# Nanobody design review: UPF0102 protein SULAZ_0402

Target, UPF0102 protein SULAZ_0402: MNKREKGKKNEDLAVEFLKSKGYNILQRNFYTRSGEIDIVALKDDTVVFVEVRSLSKCYFGLPQESINKTKIKKIVKAAQQFLYKYNLTGKNVRFDVVAIFQDSITHIENAFTLDYL

Starting nanobody, numbered sequentially rather than by an antibody scheme: QVQLVESGGGSVQAGGSLRLSCAASGNTISTYDTGWFRQAPGKEREGVAALDSDDGSTYYADSVKGRFTVSLDNAKNTVYLQMNSLKPEDTALYYCAARPPFKDVDVFSAATYLYWGQGTQVTVSA

In silico complex, binder last:
């Protein structure tokens, strides 16, 4: 399984996991010139932007700590564009990580700080 | 933001027709997906009909296909549900709902609809 196929499989796993936890998927792979959002979901009237991470080895630290600041800025910019496009700028927002290692799923709510908003 | 007000409900004998209206204000309804949902006493809310804003496609629950038609009048900023050949089983409180045209949503997933009217009662007697 190449990296693209593994990434798609892991994104599918993340979607099914989130659905099982009561999240409603709004869009997958929202692309902008400034960045990309893997999954946009709705939970309890909160718009949740989800970054899916495929890990190649067992990791004992917090998965969100491995995402560099440049990537976070791109995610925040893309999220702002999503909110503007759909007139959702007044909604509560949250940035989550779903990390997957050998089909083991870890869901980190509020994985990013909001210092970029 | 869009506000929705339903009208046109009432009582009718089986086999009759009603036309429900969903008047929108605060924004242009044609830029939203719209859906009609209904809830009978003691039952869960169910999707009945929907209109996709991107391509104008219409969707219907199996129980109403061929009898109900959803349409849009842009000039009046109003969505209609034409209900023909009504049955007692169609008795319910009918809701109009709208959502931004999210790309990967189920057409009848009520949780993805953000704006709702108060509902209009339809009663079909045998």
């Amino acid at each position: 399984m190449n990296k693209r196929e593994k990434g798609k499989k892991n994104e599918d796993l993340a979607v099914e996991f989130l659905k099982s936890k009561g999240y409603n998927i709004l869009q997958r792979n929202f692309y902008t010139r400034s960045g990309e959002i893997d999954i946009v979901a709705l939970k309890d009237d909160t718009v949740v932007f989800v970054e899916v991470r495929s890990l190649s080895k067992c990791y004992f630290g917090l998965p969100q700590e491995s995402i560099n600041k440049t990537k976070i800025k791109k995610i925040v910019k893309a999220a702002q564009q999503f909110l503007y496009k759909y007139n959702l700028t007044g909604k509560n927002v949250r940035f989550d990580v779903v990390a997957i290692f050998q089909d083991s799923i870890t869901h980190i709510e509020n994985a990013f700080t909001l210092d970029y908003l | 933001q869009v506000q929705l007000v339903e009208s046109g409900g009432g009582s009718v004998q089986a086999g009759g027709s009603l036309r429900l209206s969903c008047a929108a204000s605060g924004n242009t309804i044609s830029t939203y997906d719209t859906g009609w949902f209904r809830q009978a006493p003691g039952k869960e809310r169910e999707g009945v009909a929907a209109l996709d804003s991107d391509d104008g496609s219409t969707y219907y629950a199996d129980s109403v296909k061929g009898r109900f038609t959803v349409s849009l009048d842009n000039a009046k900023n109003t969505v209609y549900l034409q209900m023909n050949s009504l049955k007692p089983e169609d008795t319910a409180l009918y809701y109009c709902a709208a959502r931004p045209p999210f790309k990967d949503v189920d057409v009848f997933s009520a949780a993805t609809y953000l704006y709702w009217g108060q509902g209009t009662q339809v009663t079909v007697s045998a």

All structures and outcomes here are computed predictions, untested by experiment.

## Tyrosine in place of Ser109

Tyrosine in place of Ser109, in the binder's CDR3 loop, is predicted to weaken binding greatly. The serine only grazes target Asn24, and with tyrosine the nanobody cannot be placed reliably. The ring may be too bulky here.

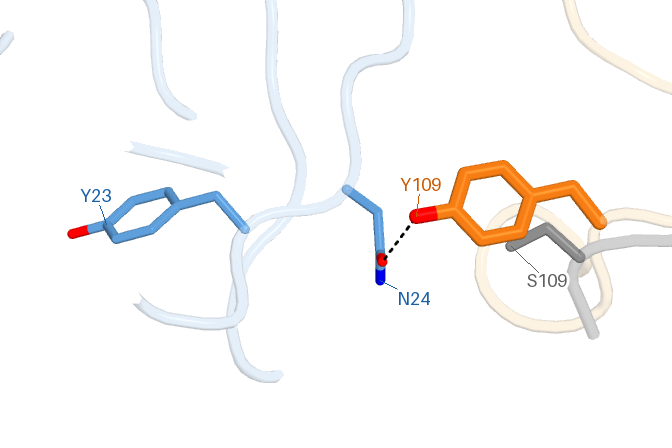
Tyrosine (orange) in place of binder Ser109 (gray), with target Tyr23 and Asn24 (blue). The close-ups each come from a single predicted structure, whose polar contacts are dashed; the description keeps to bonds found in a majority of the models.

## Isoleucine in place of Pro101

Predicted binding falls sharply with isoleucine in place of CDR3 Pro101. The proline rests against Tyr86 on a target helix, whereas this candidate has no dependable pose. Proline may both fit the aromatic ring and hold the loop's shape.

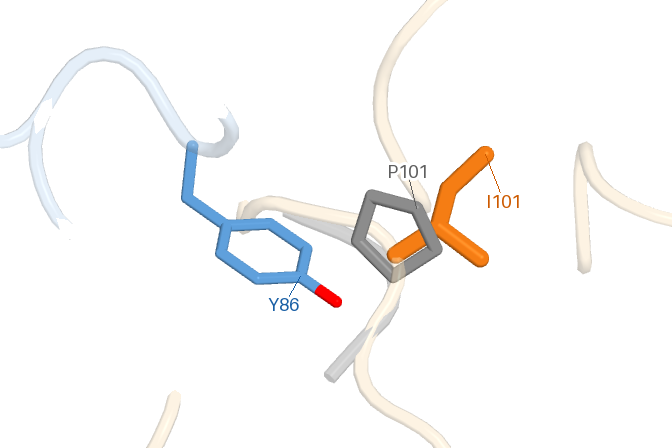
Isoleucine in place of binder Pro101, with target Tyr86.

## Alanine in place of Val105

Alanine in place of CDR3 Val105 is predicted to strengthen binding greatly, and this candidate becomes the baseline. Alanine keeps valine's packing against Leu26, on a target strand, and adds a backbone-to-backbone hydrogen bond with it. Binder Asp104 gains packing against target Arg28, and binder Ser109 now hydrogen-bonds to target Asn24. The smaller side chain probably lets the loop settle closer to the strand.

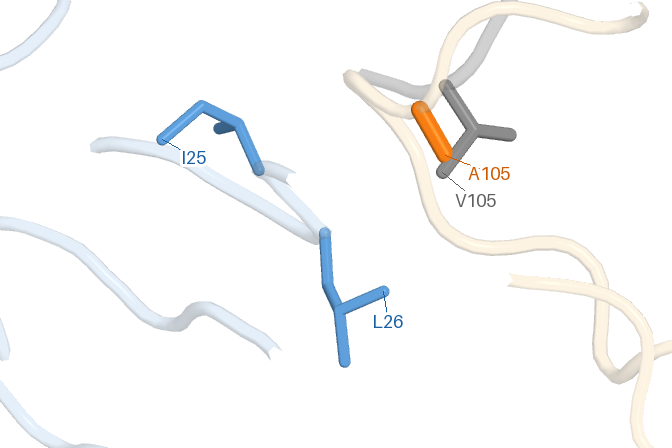
Alanine in place of binder Val105, with target Ile25 and Leu26.

## Serine in place of Asp104, asparagine in place of Leu114

Together, these CDR3 replacements are predicted to weaken binding substantially. Serine keeps aspartate's hydrogen bonds to the target backbone at Leu26 and Arg28, and its contact with Gln27, but loses the packing against Arg28. Binder Ala105 also loses its backbone bond. Position 114 stays peripheral, brushing target Leu88 and now Lys91. A looser hold on the strand is plausible, though neither replacement is tested alone.

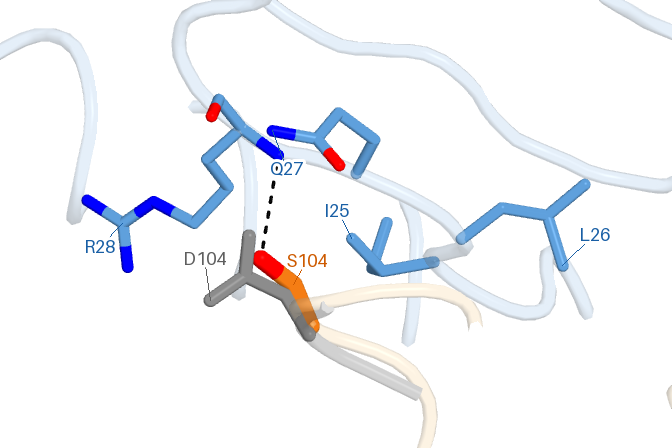
Serine in place of binder Asp104, with target Ile25 through Arg28.

## Leucine in place of Phe102

With leucine in place of CDR3 Phe102, binding is predicted to be much weaker. Phenylalanine lies against target Leu26, Phe82, Tyr86 and Leu88, a hydrophobic patch spanning strand and helix. The leucine candidate finds no reliable placement, suggesting that the patch needs a broad, flat ring as well as hydrophobicity.

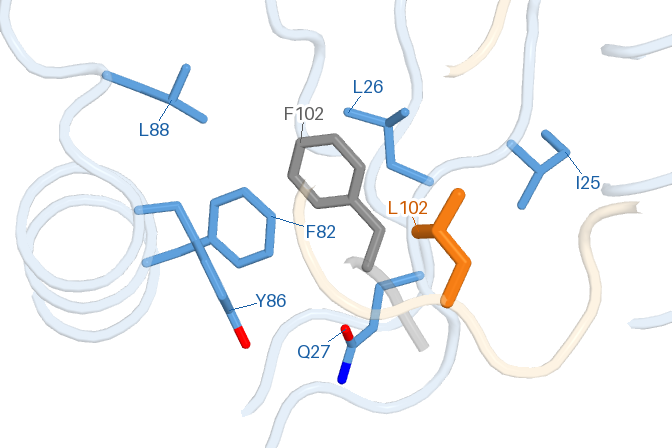
Leucine in place of binder Phe102, with target residues including Leu26, Phe82, Tyr86 and Leu88.

## Valine in place of Asp104, glutamine in place of Leu114

This pair is predicted to weaken binding severely. In the baseline, binder Asp104 engages target Leu26, Gln27 and Arg28, while binder Leu114 hardly reaches target Leu88. The new pose is too uncertain to interpret. Valine's side chain cannot hydrogen-bond, which may matter, but the glutamine could also contribute.

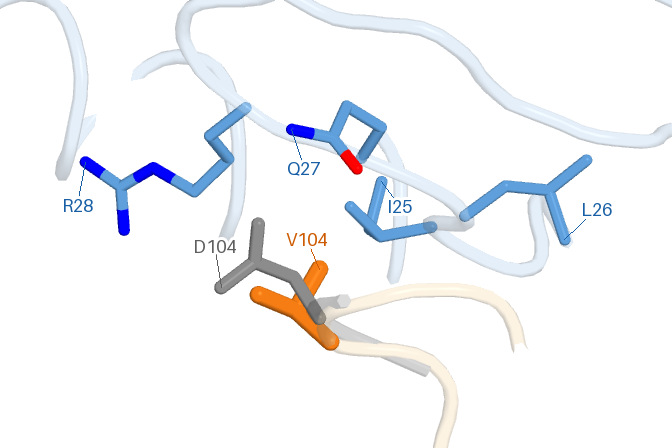
Valine in place of binder Asp104, with target Ile25 through Arg28.

## Asparagine in place of Ser109, glycine in place of Ala111

These CDR3 replacements are predicted to strengthen binding, and both join Ala105 in the baseline. Asparagine hydrogen-bonds to target Asn24 as serine does, and glycine, like alanine, only skims target Asn24 and Leu42. A backbone hydrogen bond between binder Lys103 and target Leu26 is lost. The contacts do not explain the gain, and neither replacement can take sole credit.

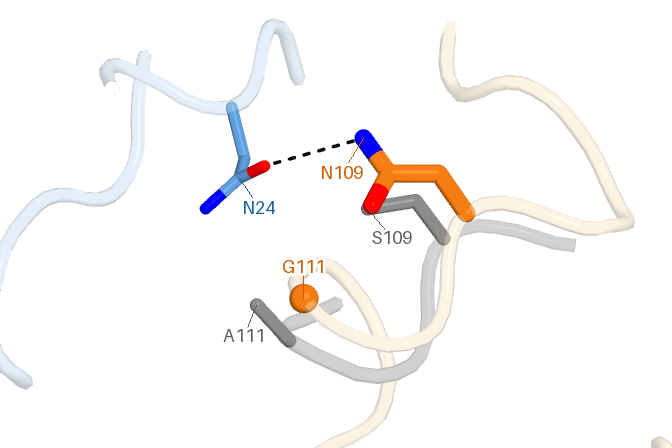
Asparagine and glycine in place of binder Ser109 and Ala111, with target Asn24.

## Proline in place of Gly111

Modelled binding weakens with proline in place of binder Gly111. Proline sits against target Asn24, which glycine scarcely reaches. Its rigid backbone may cost the loop more than the added contact returns.

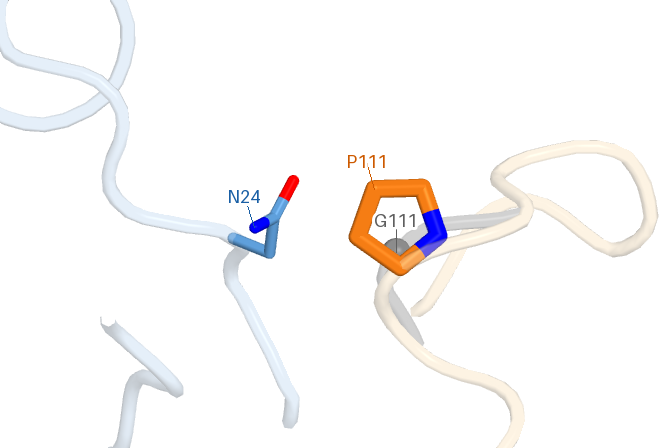
Proline in place of binder Gly111, with target Asn24.

## Phenylalanine in place of Asn109

Phenylalanine in place of binder Asn109 is predicted to weaken binding greatly. The hydrogen bond to target Asn24 disappears, the ring finds no lasting contact, and binder Asp104 loses its packing against target Arg28. Taken with the tyrosine result, this suggests that position 109 suits a small polar side chain.

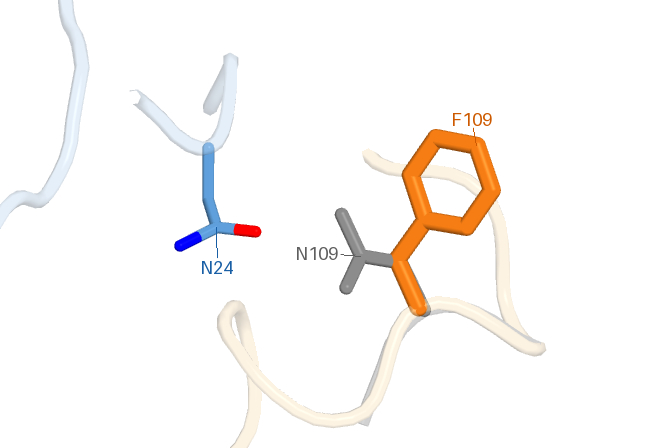
Phenylalanine in place of binder Asn109, with target Asn24.

## Glycine in place of Pro101, serine in place of Phe102

A large loss of binding is predicted for this pair. Both positions give up their hydrophobic packing: glycine's backbone instead hydrogen-bonds to target Gln27, and serine to the backbone of target Leu26. The nanobody shifts, bringing its Gly26 to target Asn87 and its Thr31 and Tyr32 to target Tyr86, while its Asp104 loses the backbone bond with target Leu26. The new, mostly polar contacts apparently cannot make up for leaving the hydrophobic patch.

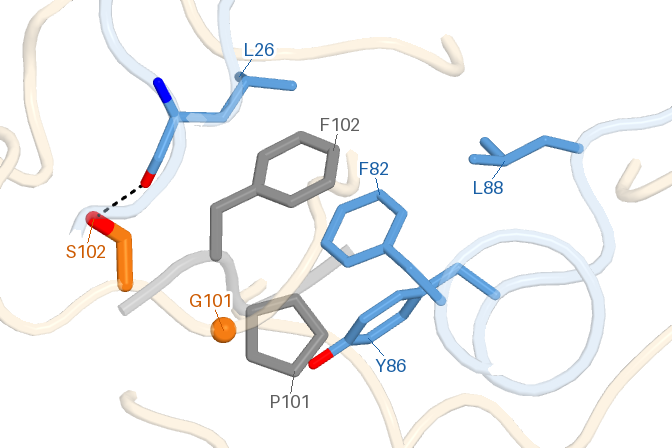
Glycine and serine in place of binder Pro101 and Phe102, with target Leu26, Phe82, Tyr86 and Leu88.

## Isoleucine in place of Lys103

Isoleucine in place of CDR3 Lys103 is predicted to weaken binding sharply. Lysine lies against target Gln27, close to the like charge of target Lys85. Removing that charge might seem helpful, yet no trustworthy pose results. A side chain branched near the backbone may fit poorly here.

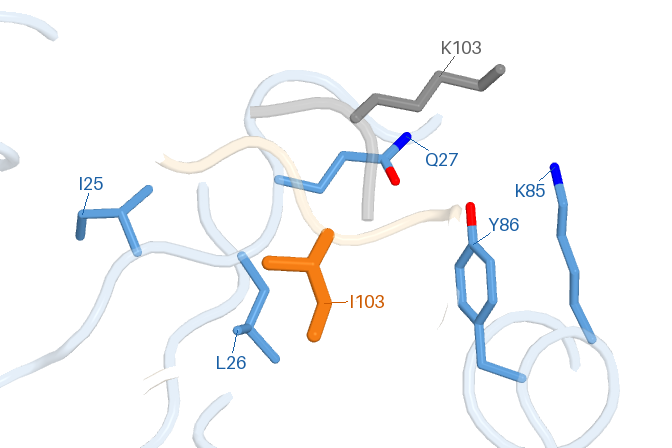
Isoleucine in place of binder Lys103, overlaid on the baseline pose, with target residues including Gln27 and Lys85.

## Leucine in place of Asp104, glycine in place of Leu114

Binding is expected to be far weaker with these replacements. Binder Asp104 holds the target strand in the baseline, and binder Leu114 lightly touches target Leu42 and Leu88, but the candidate's placement is unresolved. Losing aspartate is again a plausible cause, inseparable from the change at 114.

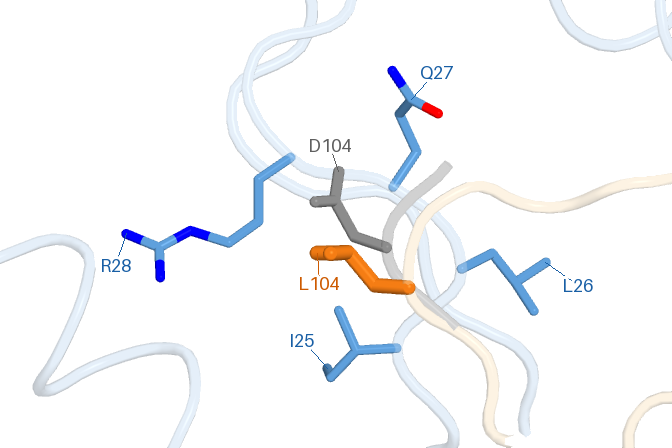
Leucine in place of binder Asp104, with target Ile25 through Arg28.

## Tyrosine in place of Phe102

Tyrosine in place of binder Phe102 is predicted to weaken binding. The ring still meets target Leu26, Phe82 and Tyr86 but loses Leu88, and binder Asp104 stops packing against target Arg28. The penalty is milder than with leucine, consistent with a patch that favors an aromatic ring but accommodates a hydroxyl poorly.

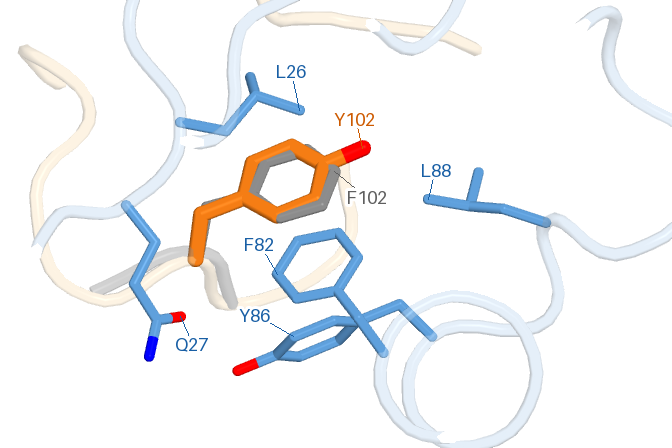
Tyrosine in place of binder Phe102, with target Leu26, Gln27, Phe82, Tyr86 and Leu88.

## Lysine in place of Pro100, arginine in place of Gly111

Predicted binding drops steeply with these CDR3 replacements. Binder Pro100 rests on target Tyr86, whereas lysine merely brushes that residue and Asn87. Binder Pro101 loses its Tyr86 packing too. Arginine gains contact with target Asn24, and binder Lys103 is no longer near target Lys85, but these changes apparently fail to offset the lost proline packing. Either replacement could contribute.

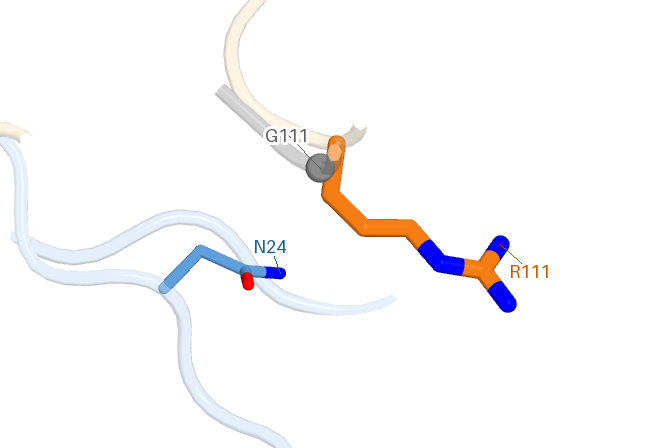
Arginine in place of binder Gly111, with target Asn24.

## Arginine in place of Lys103, phenylalanine in place of Leu114

This candidate is predicted to bind much more weakly than the baseline. Arginine keeps the contact with target Gln27 and adds a hydrogen bond to the backbone of target Arg28. Phenylalanine turns a glancing contact into packing against target Leu42, Leu88 and Lys91. However, binder Asp104 loses its packing against Arg28. That loss recurs in several weaker candidates, although the contacts do not clearly explain so large a decline.

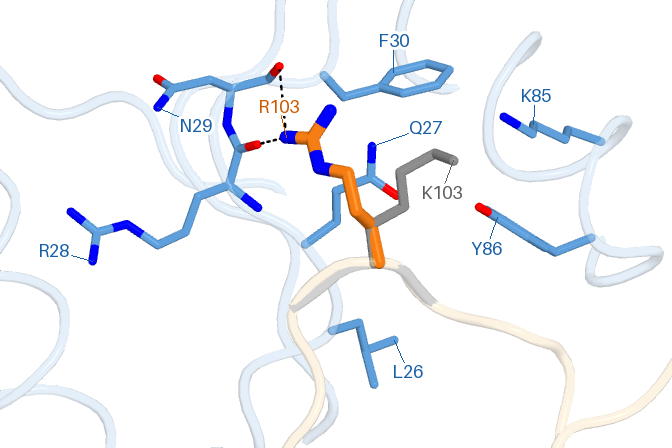
Arginine in place of binder Lys103, with target residues including Gln27, Arg28 and Lys85.

## The resulting design

The best design carries alanine in place of Val105, asparagine in place of Ser109 and glycine in place of Ala111. It is predicted to bind far more strongly than the starting nanobody, through a confidently modelled interface.

Final sequence: QVQLVESGGGSVQAGGSLRLSCAASGNTISTYDTGWFRQAPGKEREGVAALDSDDGSTYYADSVKGRFTVSLDNAKNTVYLQMNSLKPEDTALYYCAARPPFKDADVFNAGTYLYWGQGTQVTVSA

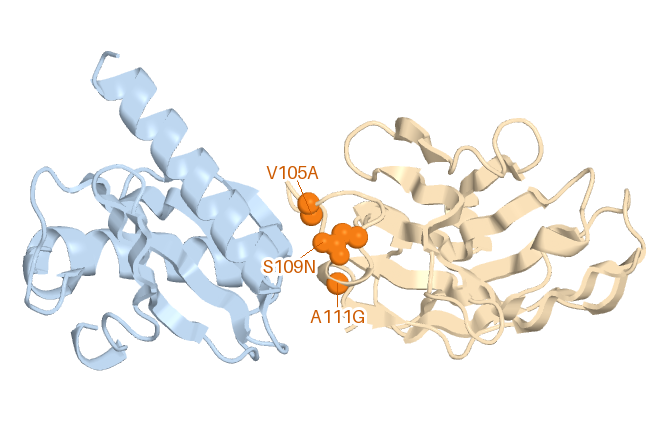
The final complex, with the target pale blue, the binder pale orange and the side chains that differ from the start as orange spheres.

## What this target wants from a binder

The predictions favor a CDR3 that covers the target's hydrophobic patch and pairs with the neighboring strand. Binder Pro100 and Pro101 rest on target Tyr86, while binder Phe102 bridges target Leu26, Phe82, Tyr86 and Leu88 with an unsubstituted aromatic ring.

Along the strand, they favor the binder's flexible Lys103 against target Gln27, its Asp104 against target Gln27 and Arg28, and a small side chain at 105, where alanine gives the clearest gain. The backbones at 104 and 105 hydrogen-bond to target Leu26, which binder Thr112 also contacts. The case for aspartate is less certain, because every replacement there also changes Leu114. Near target Asn24, the favored combination is a compact hydrogen-bonding asparagine at 109 with glycine at 111.

The predictions argue against replacing either proline or Phe102, and against aromatic rings at 109, isoleucine at 103 and proline at 111. Extra contacts at 111 or 114 bring no predicted benefit in these candidates, so preserving the central packing and backbone bonds takes priority.